Fitting a nanobody to a bacterial DUF1874 protein

One leucine, just short of the target's C-terminus, sits among aromatic rings from the starting nanobody. It belongs to a bacterial DUF1874 domain-containing protein, at a site that mixes hydrophobic side chains with charged ones. All structures and binding effects described here come from computation, not measurement.

Target sequence: MKLGLLNTSICTACGTFKLEDLTIEEAKKIAKENKNNLLSAIGHDSTAEIMSEILEVPVEVNRIQFVQEAGQAALVFKILGRPKEGQILDKKAVEEIGYKFQLLGRLD

Starting nanobody: QLQLVESGGGLVQAGGSLRLSCTASGSTKLMGWFRQGPGKEREFVAVIDVSGGNTYYVDSVKGRFTISRDNAKNTLYLQMNSLKSEDTAVYYCAAWPRYYFINGYWGKGTRVTVSS

Modelled complex:
């Protein structure tokens, strides 16, 4: 079962979910250990590029509707604010705004 | 390196009961049972968290199977009652030491055969 990559923490079905904060180092380790088993649902090039730089693994752009299965985990990238209008969203901008990773597990 | 050893499988008549056990070599955040029937994909059966208070089951076993754990012994149990022929499978113990459903460890499985 593939590790999902998301840019929002969303429950895609009725069920029981567990959401946990990760450190950046934890997120990098999880991504690297699963680099050949990723399912991206990241729809924007800039977000995928930023995540690739931070996680140190390639993140594809993939405009799909992600539906999380029971027993599946997803790595969630969350930007903790909004960029200024006209600002180019890059790693430096995201670091200034603030971001975190979370692990979203679906139990049932 | 977490090690998992299952036991308790066997041959049982429909309507009968079995209790599976799985001993882990260390503590875990989440433990569960999965099964693989003949010609089928491995499917989720039940999971229990470290507190023992949060349990989840696949619908087909609700009311018949009970998952439990003894943290002092690092042991997971599955009480299987009112067994049906469709419960025939290899039952796998699974454990996740730190994160839900990421970097899990698996036992070798124990066979359960339910005869008519």
């Amino acid at each position: 079962m593939k590790l999902g990559l998301l840019n929002t923490s969303i429950c895609t079905a009725c069920g029981t979910f567990k959401l946990e904060d990760l450190t950046i180092e934890e997120a990098k380790k999880i991504a690297k250990e699963n680099k050949n088993n990723l399912l991206s649902a990241i729809g924007h090039d800039s977000t995928a590029e930023i995540m690739s730089e931070i996680l140190e693994v390639p993140v594809e752009v993939n405009r799909i509707q992600f539906v999380q299965e029971a027993g599946q985990a997803a790595l969630v990238f969350k930007i903790l604010g909004r960029p200024k209008e006209g600002q180019i969203l890059d790693k430096k901008a995201v670091e200034e705004i603030g971001y975190k990773f979370q692990l979203l597990g679906r139990l049932d | 390196q977490l090690q998992l050893v299952e036991s308790g499988g066997g041959l049982v008549q429909a309507g009968g009961s079995l209790r599976l056990s799985c001993t882990a070599s260390g503590s875990t955040k989440l433990m569960g049972w999965f099964r693989q029937g003949p010609g089928k994909e491995r499917e989720f059966v039940a999971v229990i968290d470290v507190s023992g208070g949060n349990t989840y089951y696949v619908d087909s076993v609700k009311g018949r199977f009970t998952i439990s754990r003894d943290n002092a012994k690092n042991t997971l149990y599955l009480q299987m009652n009112s067994l049906k022929s469709e419960d025939t499978a290899v039952y796998y113990c699974a454990a996740w030491p730190r994160y839900y459903f990421i970097n899990g460890y698996w036992g070798k499985g124990t066979r359960v055969t339910v005869s008519s």

That leucine is the target's L107. Numbering runs sequentially along each chain and follows no antibody scheme. Each step alters the parent sequence, meaning the best design so far, and is compared with it.

Is Y99F/I102T a predicted upgrade over the parent sequence for binding? The binder's Y99 rests against target L22, E26, I30 and L103 and hydrogen-bonds to E26, while its I102 nestles among target L3, I30, A73 and L103.

Result: No, it's a predicted downgrade. No reliable pose emerges. Putting a polar threonine into a hydrophobic patch may be costly, but the two substitutions cannot be judged separately.

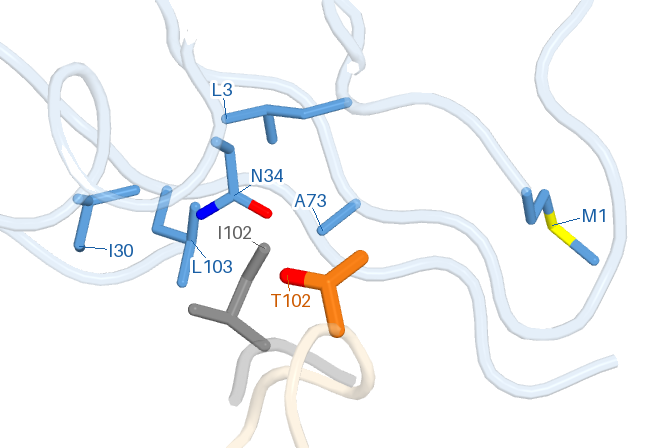
I102T overlaid on the parent's pose near target L3, I30, A73 and L103, with the old side chain gray, the new one orange and target residues blue. The close-ups each come from a single predicted structure, whose polar contacts are dashed; some don't hold up in repeat predictions, and the text doesn't count them.

Which direction does predicted binding move with Y100K? The binder's Y100 lies against target K18, E20 and L107.

Result: Sharply downward. The variant cannot be placed with confidence. Lysine could in principle pair with target E20, but it probably gives up useful packing and brings a positive charge near target K18.

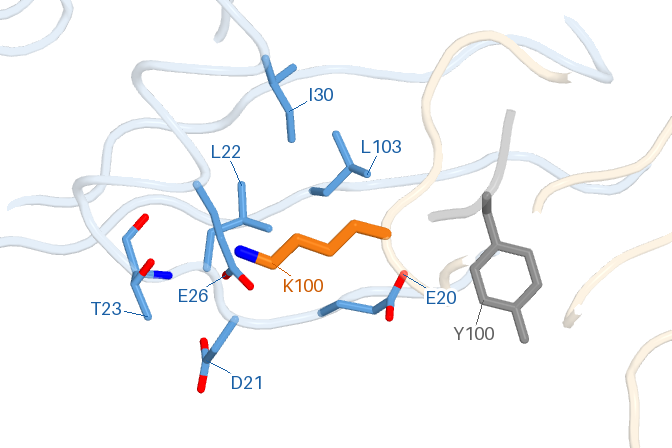
Y100K overlaid on the parent's pose, with target E20, L22, E26 and L103.

Would Y99P make a stronger or a weaker candidate for binding? It removes the ring that covers target L22, E26, I30 and L103.

Result: Weaker, the prediction suggests. The pose is uncertain, but proline likely cannot cover the same surface, and it restricts the loop's backbone as well.

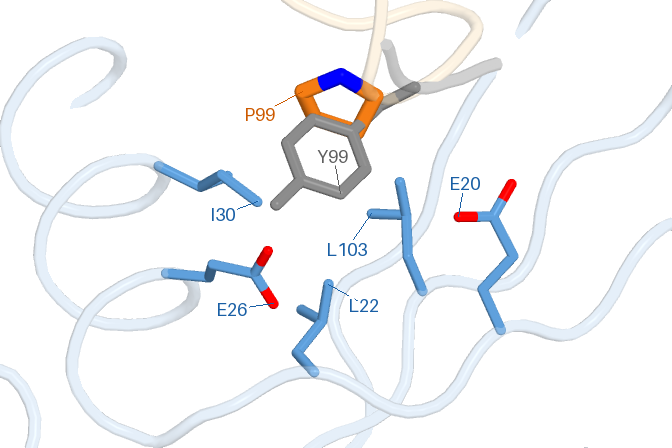
Y99P with target L22, E26, I30 and L103.

Which way does the computed affinity move with Y100D/F101Y? In the parent sequence, Y100 touches target K18, E20 and L107, and F101 leans on target G71, R106 and L107.

Result: Downward, by a lot. There is no dependable pose to inspect. Aspartate may be repelled by target E20, though the added hydroxyl at binder position 101 could also contribute.

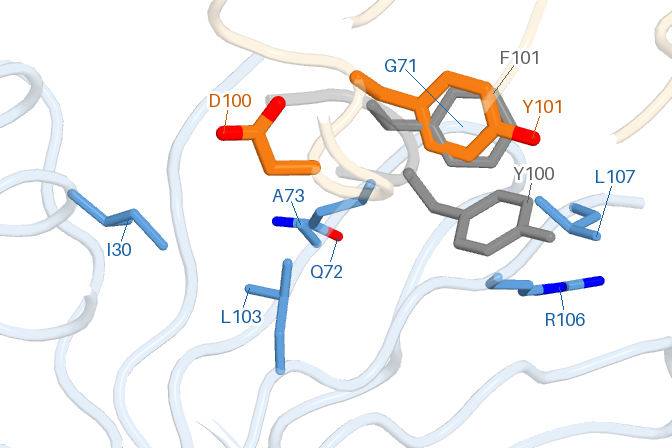
Y100D/F101Y with target G71, L103, R106 and L107.

Does F101R improve on the parent sequence's predicted binding? The outgoing phenylalanine sits against target G71, R106 and L107.

Result: No, it's computed to be a downgrade. The new contacts are unresolved. A plausible cost is trading a hydrophobic ring for a positive charge beside the target's own R106.

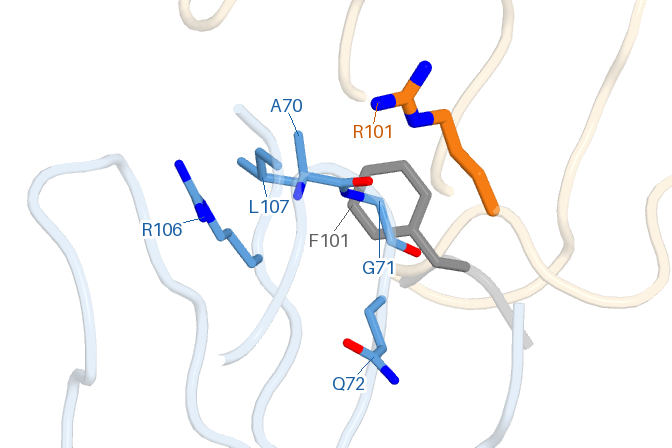
F101R with target G71, Q72, R106 and L107.

Where does modelled binding go with I102R/N103L? The binder's I102 contacts target L3, I30, A73 and L103, and its N103 hydrogen-bonds to target E33.

Result: Far downward. No convincing complex is predicted. Arginine brings charge to a hydrophobic patch and a leucine side chain cannot hydrogen-bond, so either or both could be responsible.

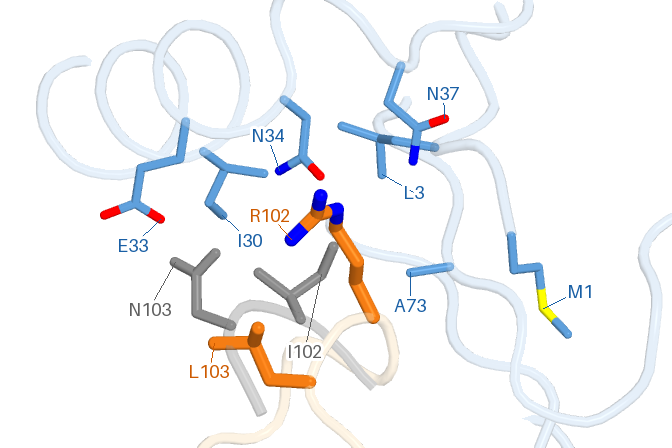
I102R/N103L with target L3, I30, E33, N34 and A73.

Is Y99W/Y100P expected to bind more strongly or more weakly? It replaces neighbouring tyrosines, the first touching target L22, E26, I30 and L103, the second target K18, E20 and L107.

Result: Much more weakly, by prediction. The binder has no settled placement. Proline may distort the loop, although this step cannot separate that from the effect of tryptophan.

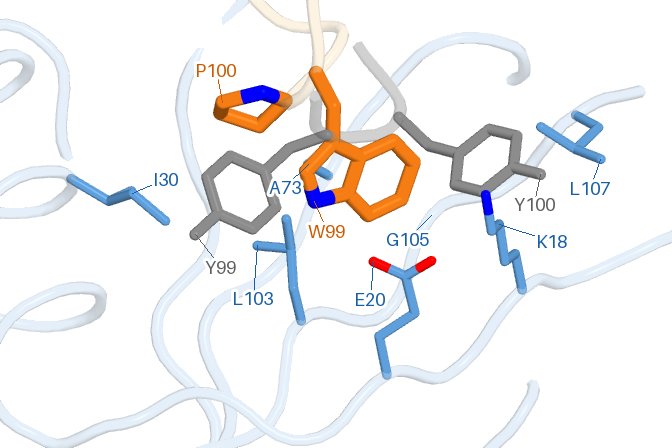
Y99W/Y100P with target K18, E20, I30, L103 and L107.

Which direction does predicted affinity take with Y100R? Here arginine replaces the ring lying against target K18, E20 and L107.

Result: Steeply downward. Again the pose is unreliable. Together with the lysine result, this suggests that a long, positive side chain suits the spot poorly, even with target E20 nearby.

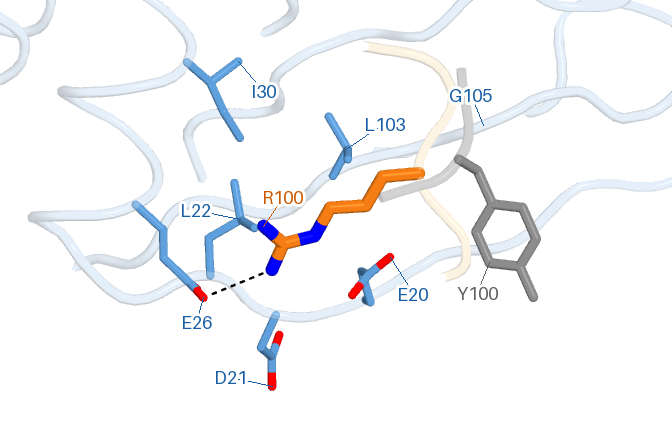
Y100R with target E20, L22, L103 and G105.

Is T28S/Y100L an upgrade for predicted binding? The binder's T28 makes no consistent contact with the target, while its Y100 meets target K18, E20 and L107.

Result: Yes, a large predicted upgrade, and both substitutions enter the parent sequence. S28 likewise has no regular partner. L100 retains target K18 and E20 and touches G105 in place of L107, and the binder's F44 now meets target A70. A compact hydrophobic side chain may fit better against the target's strands, though a contribution from T28S cannot be excluded.

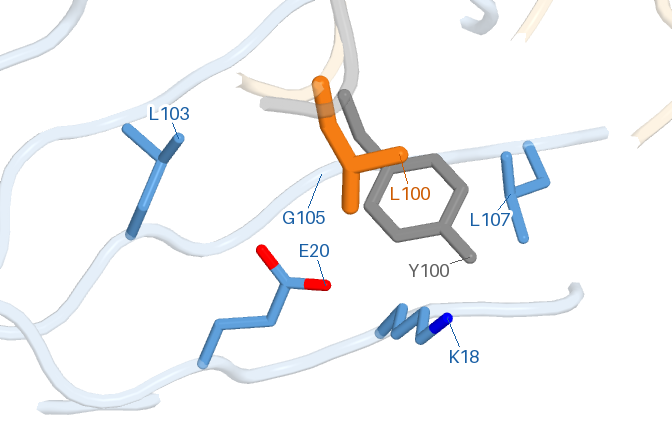
Y100L with target K18, E20, G105 and L107.

Which direction does computed binding move with G52S? The binder's G52 has no lasting contact with the target.

Result: Strongly upward, so G52S joins the parent sequence. Serine makes no lasting contact either, but the binder's D49 gains a salt bridge to target K18. Direct contacts at position 52 do not explain the gain. Serine is less flexible than glycine and may steady the loop next to D49.

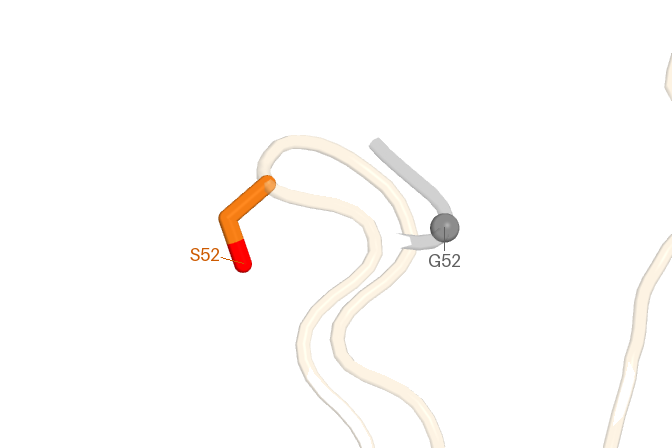
G52S, with the previous binder overlaid on the new pose and no target residue close enough to draw.

Would V47N be a stronger or a weaker candidate for binding? The binder's V47 only grazes target L107.

Result: Neither; it is predicted to be about equivalent, and the parent sequence keeps valine. N47 hydrogen-bonds to the backbone of target L107, and the binder's F44 picks up target D108. The new bond may merely repay the cost of taking the amide out of water.

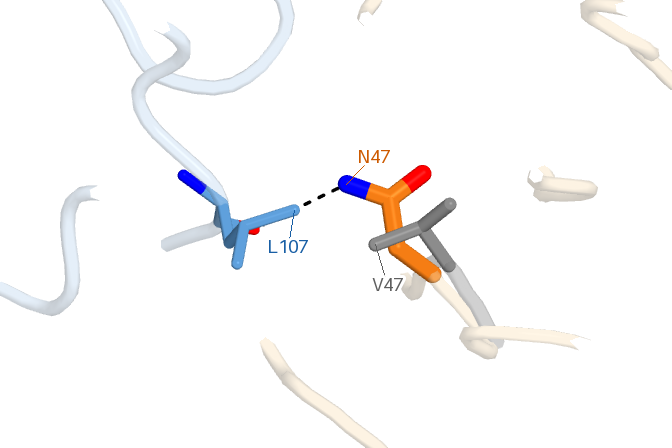
V47N beside target L107.

What happens to the expected affinity with F101P? In the current parent sequence, F101 lies across target G71, Q72, R106 and L107.

Result: It falls a long way. No trustworthy pose is available, but losing the broad aromatic surface and constraining the backbone are both likely costs.

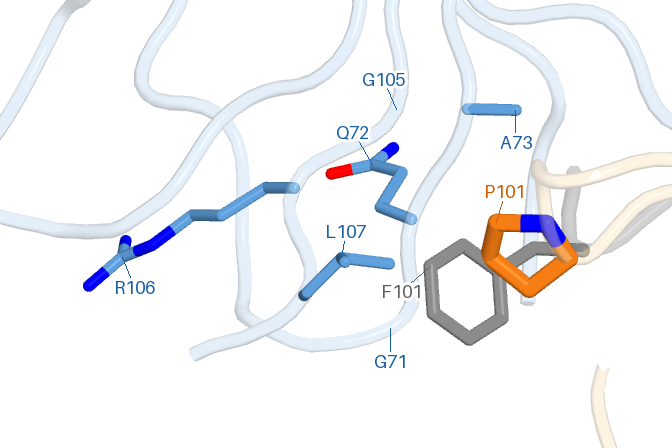
F101P with target G71, Q72, R106 and L107.

Is D49E/F101R an upgrade in modelled binding? The binder's D49 forms the salt bridge to target K18, and its F101 covers target G71, Q72, R106 and L107.

Result: No, it's a large predicted downgrade. The geometry remains uncertain. F101R already hurt on its own in an earlier parent, making it a likely contributor, while the effect of the longer acid at position 49 is unknown.

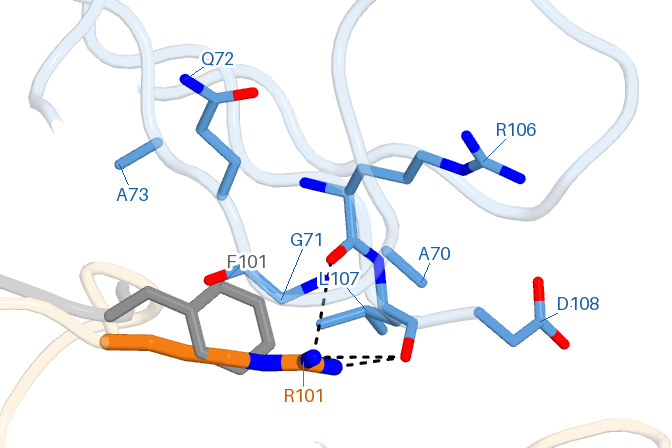
F101R with target G71, Q72, R106, L107 and D108.

Which way does predicted binding move with L100N? The leucine being replaced fits against target K18, E20 and G105.

Result: Downward, and heavily. N100 hydrogen-bonds to target E20 and touches target L103, and the binder's Y99 reaches target K18. However, the salt bridges from binder K29 to target E20 and from binder D49 to target K18 disappear. K29 also loses its unfavorable closeness to K18, apparently too little compensation. Asparagine is near leucine in size, so polarity is the likely problem.

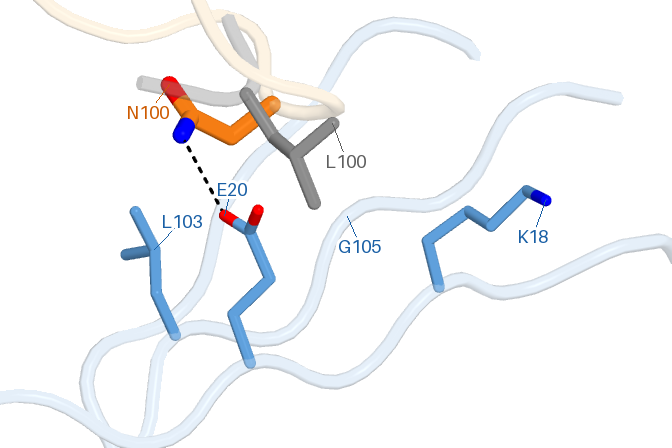
L100N with target K18, E20, L103 and G105.

Would F101Q/N103H make a stronger or a weaker binder? The parent's F101 contacts target G71, Q72, R106 and L107, and its N103 hydrogen-bonds to target E33 and N34.

Result: Much weaker, according to the prediction. No pose is firm enough to interpret. Glutamine may lose the ring's packing and histidine may miss the hydrogen bonds, but their shares are unknown.

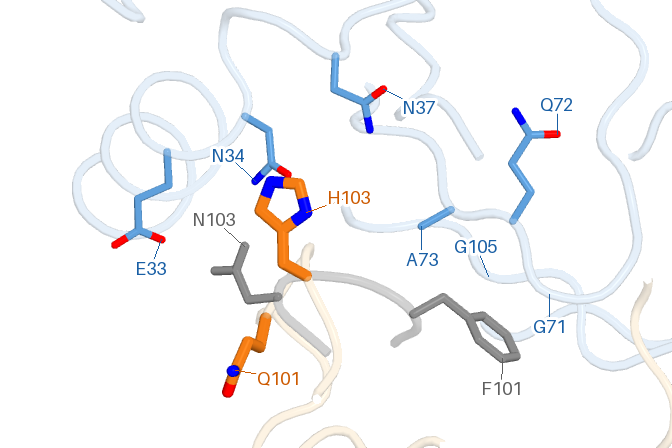
F101Q/N103H overlaid on the parent's pose, with target E33, N34, G71 and Q72.

Which direction does modelled affinity move with L100F/N103T? The binder's L100 touches target K18, E20 and G105, and its N103 hydrogen-bonds to target E33 and N34.

Result: Downward. F100 contacts target K18 and L107 but not E20 or G105, and T103 keeps only the bond to target E33. The binder's K29 no longer sits near the like charge of target K18. A poorer fit for the ring, the lost hydrogen bond or both may outweigh that relief.

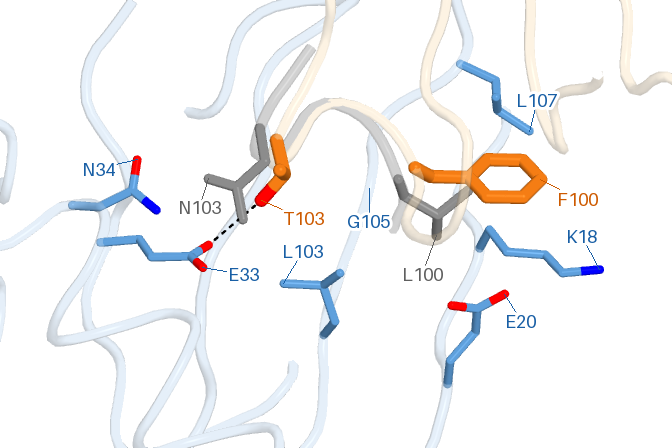
L100F/N103T with target K18, E20, E33, N34 and L107.

Is Y99W a predicted upgrade for binding? The tyrosine rests on target L22, E26, I30 and L103 and hydrogen-bonds to E26.

Result: No, it's predicted to be a sideways move, and tyrosine stays. W99 still covers target E26, I30 and L103, without the L22 contact or the hydrogen bond. That bond therefore seems dispensable when a large ring supplies the packing.

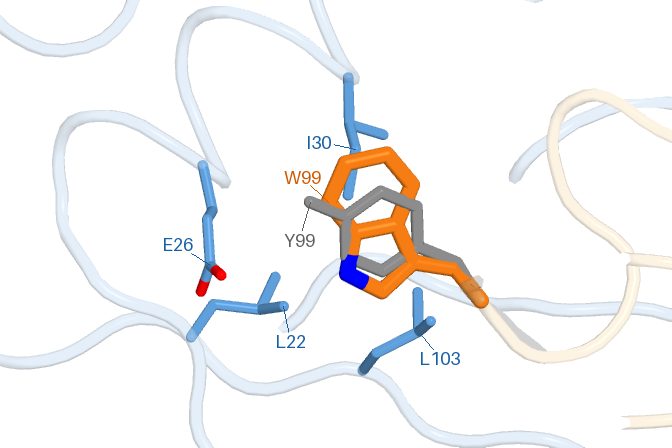
Y99W with target L22, E26, I30 and L103.

The best design overall carries T28S/G52S/Y100L and is predicted to bind far better than the starting nanobody, with a confidently modelled interface.

Final sequence: QLQLVESGGGLVQAGGSLRLSCTASGSSKLMGWFRQGPGKEREFVAVIDVSSGNTYYVDSVKGRFTISRDNAKNTLYLQMNSLKSEDTAVYYCAAWPRYLFINGYWGKGTRVTVSS

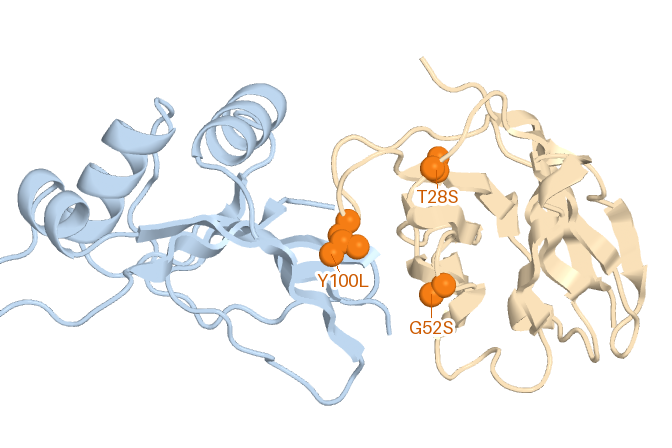
The whole final complex, with the target pale blue, the binder pale orange and the side chains changed by T28S/G52S/Y100L as orange spheres.

For this target, the predictions favor a hydrophobic run at binder positions 99 to 102. Position 99 takes a large aromatic, tyrosine or tryptophan, over target I30 and L103. Position 100 does best with leucine against target K18, E20 and G105. Position 101 favors phenylalanine beside target R106 and L107. Isoleucine at 102 appears to suit the patch around target L3 and A73, although it is never changed alone.

Polar contacts surround this core in the favored design. Binder K29, D49 and R98 form salt bridges with target E20, K18 and E26 respectively, and binder N103 hydrogen-bonds to target E33 and N34. The binder's L30 and Y56 add packing on target L107, and serine is preferred to glycine at binder position 52, probably for an indirect reason.

The predictions argue against proline at positions 99 to 101, against charged or strongly polar side chains in the hydrophobic run, and against accepting a new hydrogen bond at the expense of the surrounding salt bridges.